# Varying a nanobody against an FeS cluster biogenesis protein

The target was an FeS cluster biogenesis domain-containing protein from Bacillaceae, or possibly one domain of it.

Target sequence: MKIEIRDAALEELSKIQFSNSEGIRILAEFVGTCSIATDIQLQIEEKQSDDEVITESGVNFFVPEKSLESLPSIIFLDFKPGFGYKISSAEETFGYNFKLKPRNVK

Starting nanobody: QVQLQESGGGLVQPGGSLRLSCAASGFTFSDYIMSWVRQAPGEGREWVSSIGRLGSKTYYADSVKGRFTIARDNVKNTLYLLMDSLKSDDTAVYYCARLSVKRGLQSWGQGTQVTVSS

Backbone model:
């Protein structure tokens, strides 16, 4: 799987101070009854043992198997000021208002 | 141009088995969640089963769980539905479908008729 980060998104991500084992978890889950949709969430988390780790432009992405099963082989990550992160493939946009959820406090 | 071509339907007795196939072309088959839906006469479309792009995650409607098995071959660009323990309620035209975020389940083929009758 490949993640291509657009300049606007890279600029926003550069503002985040990740700890040693932290990255962005991409949760994509098939949630299906009516329209059979994929629910996508972005979360700052630590790496888990079942993650595929994708490092792009110095940012770690953690992609569990269920997300690999639900997403195309190449996705684009962009940022829309006033809305949030945009996630798309070459063939369609998945959304424009994805929020990067902060790490769980401890 | 997207093409989905269903085959393998037929007339079977209750308790029988069938294997449906769907040949896909005109898109990167391995990048999509694929599904089977069915439509009985005078009824709306009913979702039957879905499979993740790599084939390791499968999902079933409660009405078919334990009896039907979805599978895919990403080398041959083919989707399968193995149907066991068929019941009269399974009588329908079966369509394979590609999942789109914006459009939901999209089908392009004529479907394949499955008739379960004693």

The site on the target comprised a largely nonpolar patch around Phe30 and Ile36, a helical stretch bearing Glu65 and Glu69 that led into a loop at Pro72, and a segment running from Glu91 into a strand with Glu92 and Phe94. Numbering is sequential along each chain and follows no antibody scheme.

All structures and binding effects came from computer models of the interface, and none was measured. Each mutant was built on, and compared with, the best design so far, called the reference.

## Arg53→Tyr

Arg53, in the nanobody's CDR2, hydrogen-bonded to the backbone of the target's Leu68, Glu69 and Leu71 and lay against Pro72. Tyrosine was strongly disfavored by the calculation. The mutant could not be placed reliably, probably because a rigid ring with one hydroxyl cannot reproduce the way arginine donates bonds to several carbonyls.

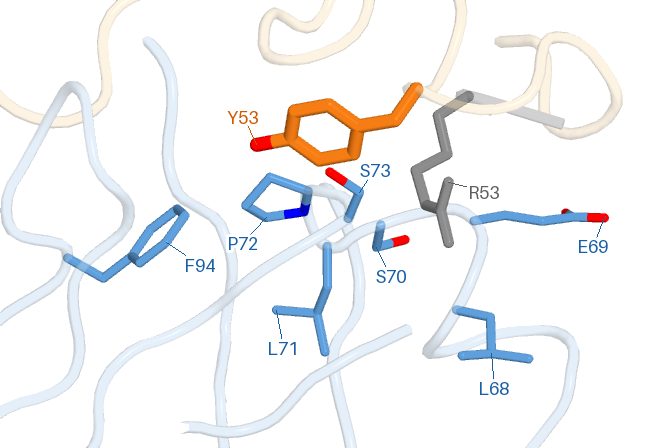
Arg53→Tyr, with the old side chain in gray, the new one in orange, and target residues including Leu68, Glu69 and Pro72 in blue. Only one of the repeated predictions is pictured each time, with dashes for its possible hydrogen bonds; the text counts only contacts that most of the models share.

## Gly52→Ser

Next door in CDR2, Gly52 only grazed the target's Glu69. Serine was predicted to diminish binding sharply, and no trustworthy complex emerged. Glycine may leave room, or permit a backbone shape, that this loop needs.

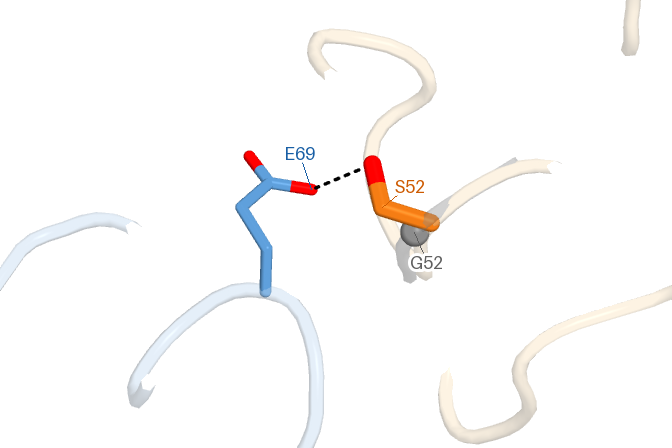
Gly52→Ser beside the target's Glu69.

## Gly104→Gln

Gly104 in CDR3 made marginal contact with the target's Ser35. Glutamine was expected to hurt. The binding mode became uncertain, so crowding against the target's loop is only a plausible guess at the cause.

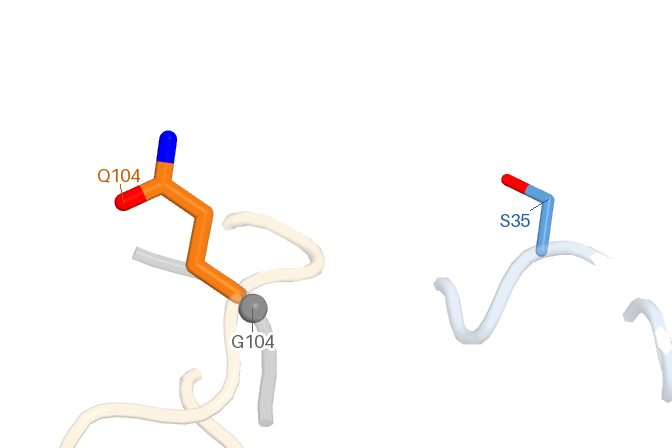
Gly104→Gln near the target's Ser35.

## Ser50→Met

Ser50, at the start of CDR2, rested against the target's Phe30. With methionine, the nanobody was much less likely to bind, by the model. Methionine often suits an aromatic neighbor, and there was no dependable structure to show why it did not here.

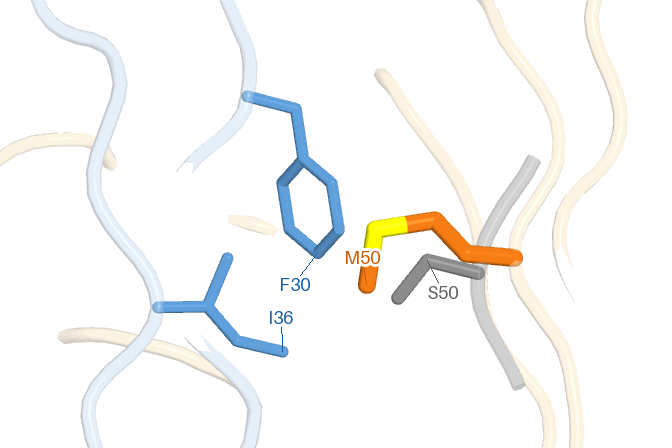
Ser50→Met with the target's Phe30 and Ile36.

## Ser50→Phe

The same serine beside the target's Phe30 was next replaced with an aromatic ring. Predicted binding was essentially unchanged, and the reference kept serine.

Phe50 reached both Phe30 and Ile36 of the target, and the nanobody's Lys102 gained a backbone bond to target Glu92. Meanwhile, its Tyr32 and Arg53 lost packing against target Glu91 and Pro72, respectively, so gains and losses may have cancelled. Since phenylalanine was tolerated, bulk alone cannot explain the methionine result.

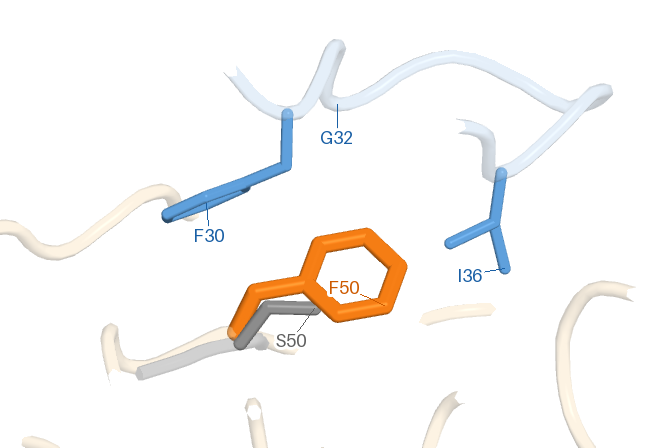
Ser50→Phe with the target's Phe30, Gly32 and Ile36.

## Gly52→Lys

This change put a positive charge at Gly52, on the fringe of the target's Glu69. It was expected to reduce affinity. No convincing complex supported a salt bridge, and as with serine, the loop may have been disturbed by having any side chain here.

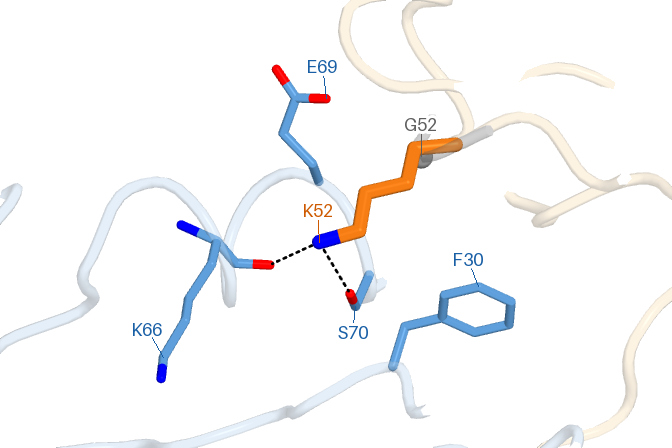
Gly52→Lys among the target's Phe30, Lys66, Glu69 and Ser70.

## Arg53→His

Histidine replaced the arginine that bonded to the target's backbone at Leu68 and Leu71. The calculation disfavored the mutant and left its placement unresolved. Histidine is shorter and mostly neutral, so like tyrosine it probably made a poor partner for the carbonyls at the end of the helix.

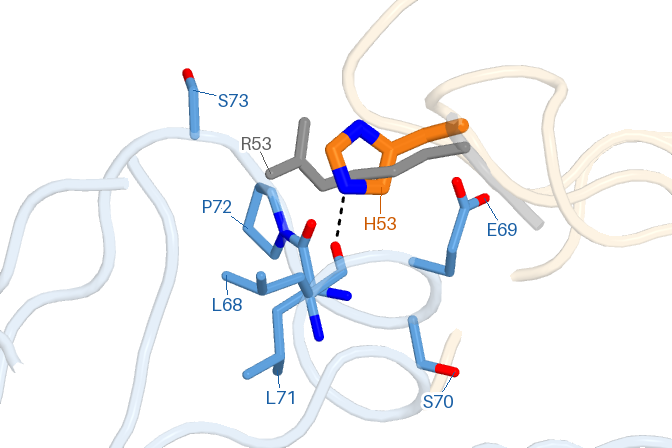
Arg53→His alongside target residues Leu68 through Ser73.

## Val101→Ile

Val101 in CDR3 touched the target's Phe94, while its backbone bonded to Glu92. Isoleucine was predicted to boost binding, and this mutant became the reference.

Ile101 kept both contacts and also reached the target's Thr38, suggesting that the extra carbon filled spare room while preserving valine's branched shape. The nanobody's Lys102 gained a backbone bond to target Glu92, and its Arg53 shifted its packing from target Leu68 to Ser73.

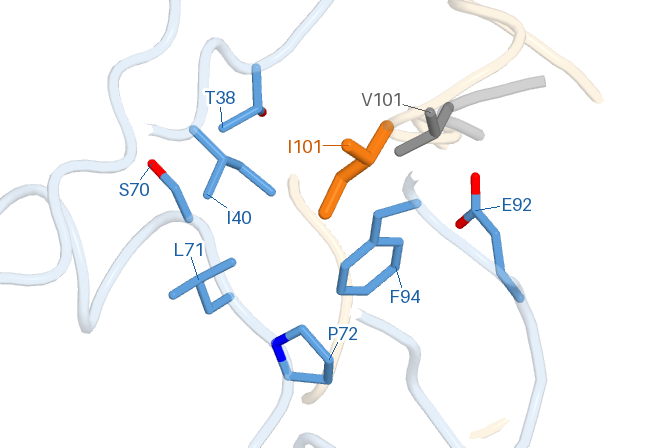
Val101→Ile with target residues including Thr38, Ile40, Glu92 and Phe94.

## Leu99→Tyr

Leu99 in CDR3 sat on the target's Phe30 and Ile36. Tyrosine made binding less likely, by the model. The ring still met Phe30 but traded Ile36 for Ala37, and the nanobody's Arg53 lost contact with target Ser73. A longer, polar-tipped side chain may fit this greasy patch less well than an aliphatic one.

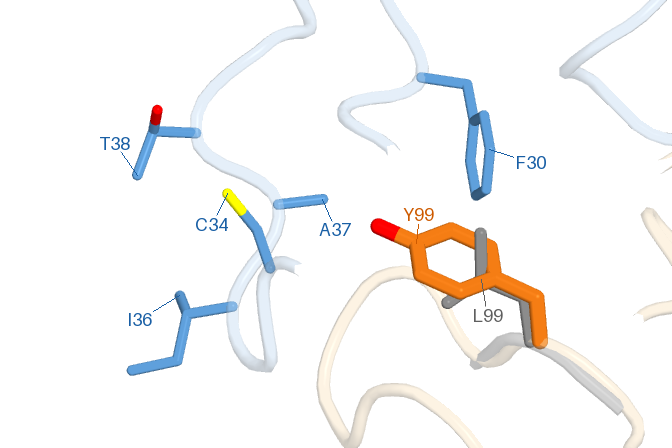
Leu99→Tyr with target residues including Phe30, Ile36 and Ala37.

## Asp31→Gly

Asp31 in CDR1 leaned on the target's Pro72 and hydrogen-bonded to both the backbone and side chain of Ser73. Glycine was expected to hurt badly. The model found no reliable arrangement, consistent with the loss of a polar anchor and perhaps a floppier loop.

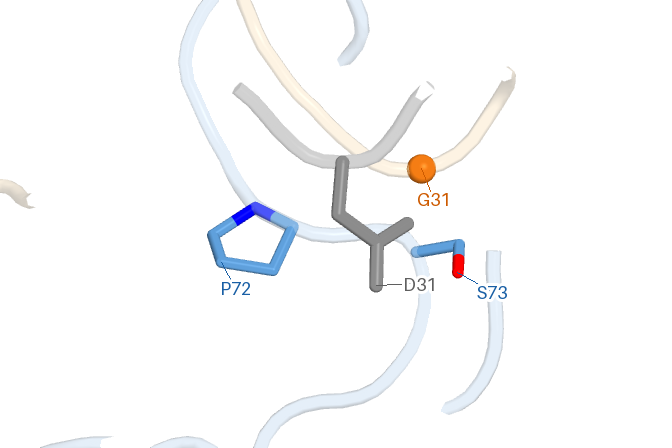
Asp31→Gly beside the target's Pro72 and Ser73.

## Tyr32→Arg

Tyr32 in CDR1 lay against the target's Glu91 and hydrogen-bonded to it. Arginine was neither favored nor disfavored by the calculation, so tyrosine stayed. Arg32 formed salt bridges with target Glu91 and Glu92, but the cost of pulling charges out of water, along with the lost ring contact, may have offset them.

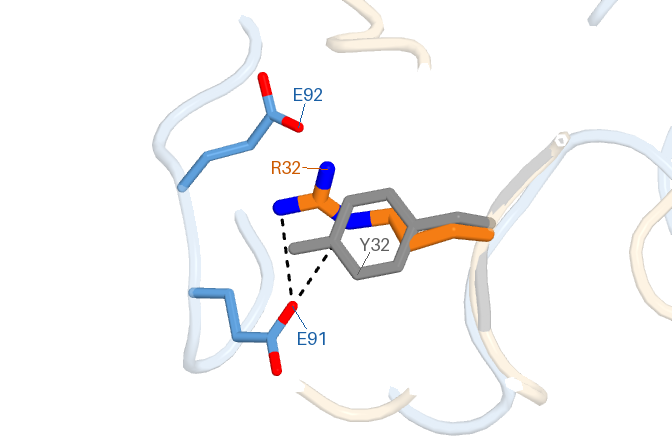
Tyr32→Arg with the target's Glu91 and Glu92.

## Ile33→Pro + Lys57→Asp

Ile33 in CDR1 contacted the target's Phe30 and Ser70. Lys57 in CDR2 lay along target Glu65 and Glu69, forming a salt bridge with the former. Together, the changes were predicted to diminish binding greatly.

No credible complex was obtained. Proline could have distorted CDR1, and aspartate could have been repelled by the glutamates, but their effects cannot be separated.

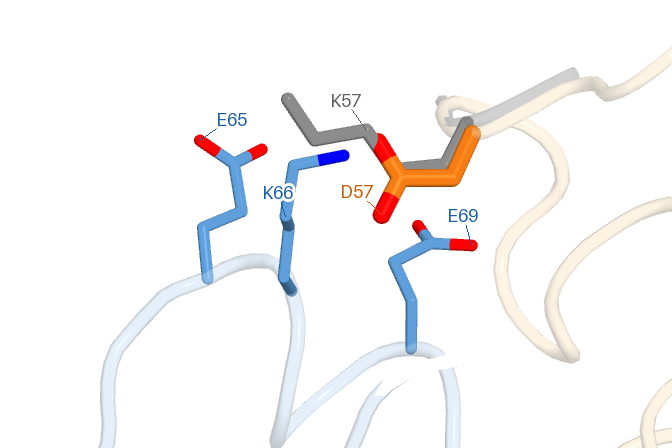
The Lys57→Asp change with the target's Glu65, Lys66 and Glu69.

## Lys57→Tyr

Here Lys57 was changed alone, exchanging its charge beside the target's Glu65 and Glu69 for a ring. The mutant was expected to enhance affinity and became the reference, with Ile101 carried along.

Tyr57 hydrogen-bonded to target Glu65 and spread across Glu65, Lys66 and Glu69. The nanobody's Ser56 settled against Glu69 but lost its bond to Glu65, and its Arg53 lost contact with target Pro72. Covering the helix with a broad ring was apparently worth more than the salt bridge.

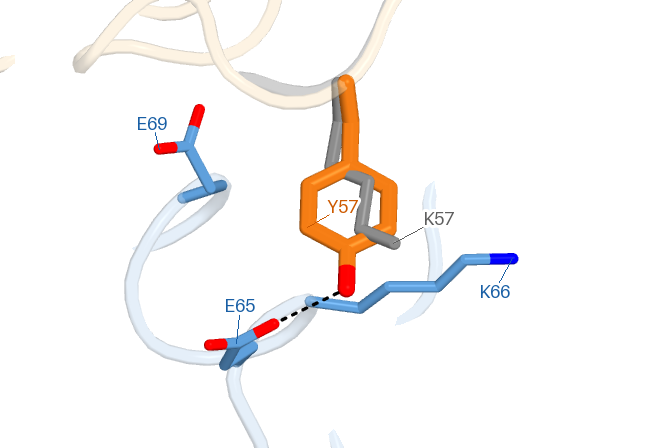
Lys57→Tyr with the target's Glu65, Lys66 and Glu69.

## Leu99→Val + Lys102→Arg

In CDR3, Leu99 touched the target's Phe30 and Ile36, while Lys102 only skimmed Glu92, Thr93 and Phe94. The calculation favored the pair, and both changes entered the reference.

Val99 retained only the Phe30 contact. Arg102 bonded through its backbone to target Glu92 and through its side chain to the backbone of Phe94. New backbone-to-backbone bonds joined the nanobody's Ile101, Gly104 and Leu105 to the target's Ala37, Ser35 and Thr33, respectively. In exchange, framework Trp47 left target Phe30 and Ile36, and CDR2's Tyr57 lost its bond to Glu65.

CDR3 seems to have lain more closely along the target, though neither change can be credited alone.

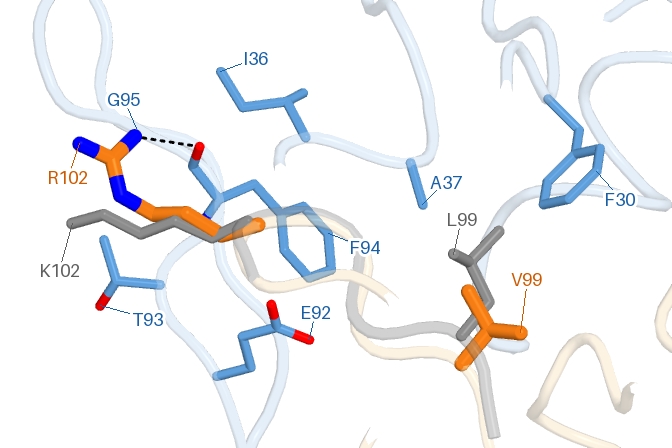
Leu99→Val + Lys102→Arg with target residues including Phe30, Ile36, Glu92 and Phe94.

## Tyr32→Arg + Gly52→Ile

The nanobody's Tyr32 hydrogen-bonded to target Glu91, and its Gly52 lay just within reach of Glu69. Changing both was expected to reduce affinity substantially.

Arg32 again paired with target Glu91 and Glu92, and the nanobody's Thr28 gained bonds to Glu91. Ile52 pressed against target Glu69, which lost hydrogen bonds from the CDR2 backbone at Arg53, Leu54 and Gly55. Isoleucine is the likelier cause, since Arg32 alone had been neutral on an earlier reference. It may have pushed the glutamate out of its cradle in the loop.

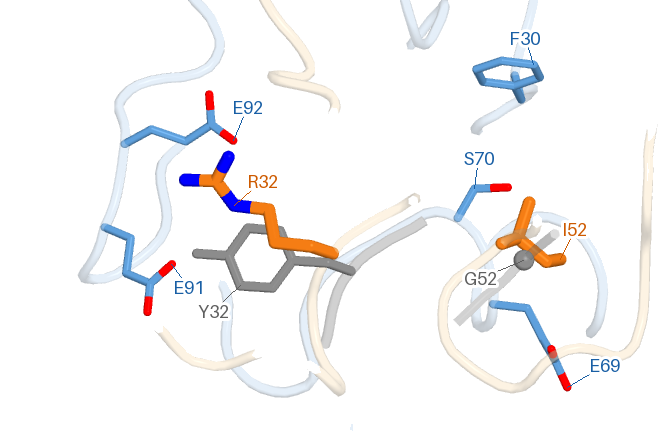
Tyr32→Arg + Gly52→Ile with target residues including Glu69, Glu91 and Glu92.

## Arg102→Phe

Arg102 in CDR3 bonded to the target's Glu92 and to the backbone of Phe94. Phenylalanine was disfavored by the calculation.

The Glu92 bond survived, but the Phe94 bond disappeared, as did CDR3's backbone pairing with target Thr33, Ser35 and Ala37. New packing of the nanobody's Trp47 against target Gly32, and its Ile101 against Ile40, evidently did not compensate. This suggests that arginine helped hold the whole loop in place.

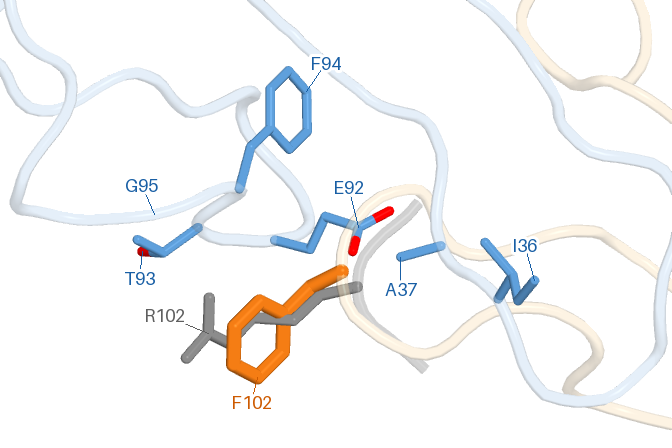
Arg102→Phe with target residues including Ala37, Glu92 and Phe94.

## The best design and what the target wants

The best design combined Lys57→Tyr + Leu99→Val + Val101→Ile + Lys102→Arg. By the model, it was far more likely to bind than the starting nanobody, although confidence in its interface was moderate.

Final sequence: QVQLQESGGGLVQPGGSLRLSCAASGFTFSDYIMSWVRQAPGEGREWVSSIGRLGSYTYYADSVKGRFTIARDNVKNTLYLLMDSLKSDDTAVYYCARVSIRRGLQSWGQGTQVTVSS

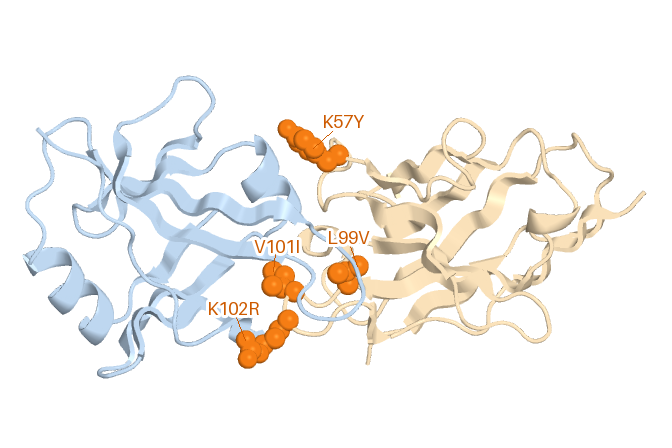
The final complex, with the target in pale blue, the nanobody in pale orange, and side chains that differ from the start as orange spheres.

At the target's helix and adjoining loop, the predictions favored a CDR2 whose backbone cradled Glu69, with glycine at 52, arginine at 53 to reach backbone carbonyls, and tyrosine at 57 to cover the helix. CDR1's Asp31 supplied a polar anchor at target Ser73.

In CDR3, they favored isoleucine at 101 against target Thr38 and Phe94, compact valine at 99 together with hydrogen-bonding arginine at 102, and glycine at 104, where the two backbones met.

The predictions argued against side chains at nanobody position 52, rings at 53, 99 or 102, methionine at 50, and proline at 33 combined with aspartate at 57. Extra contacts alone were not enough: neither phenylalanine at 50 nor salt bridges from 32 improved predicted binding.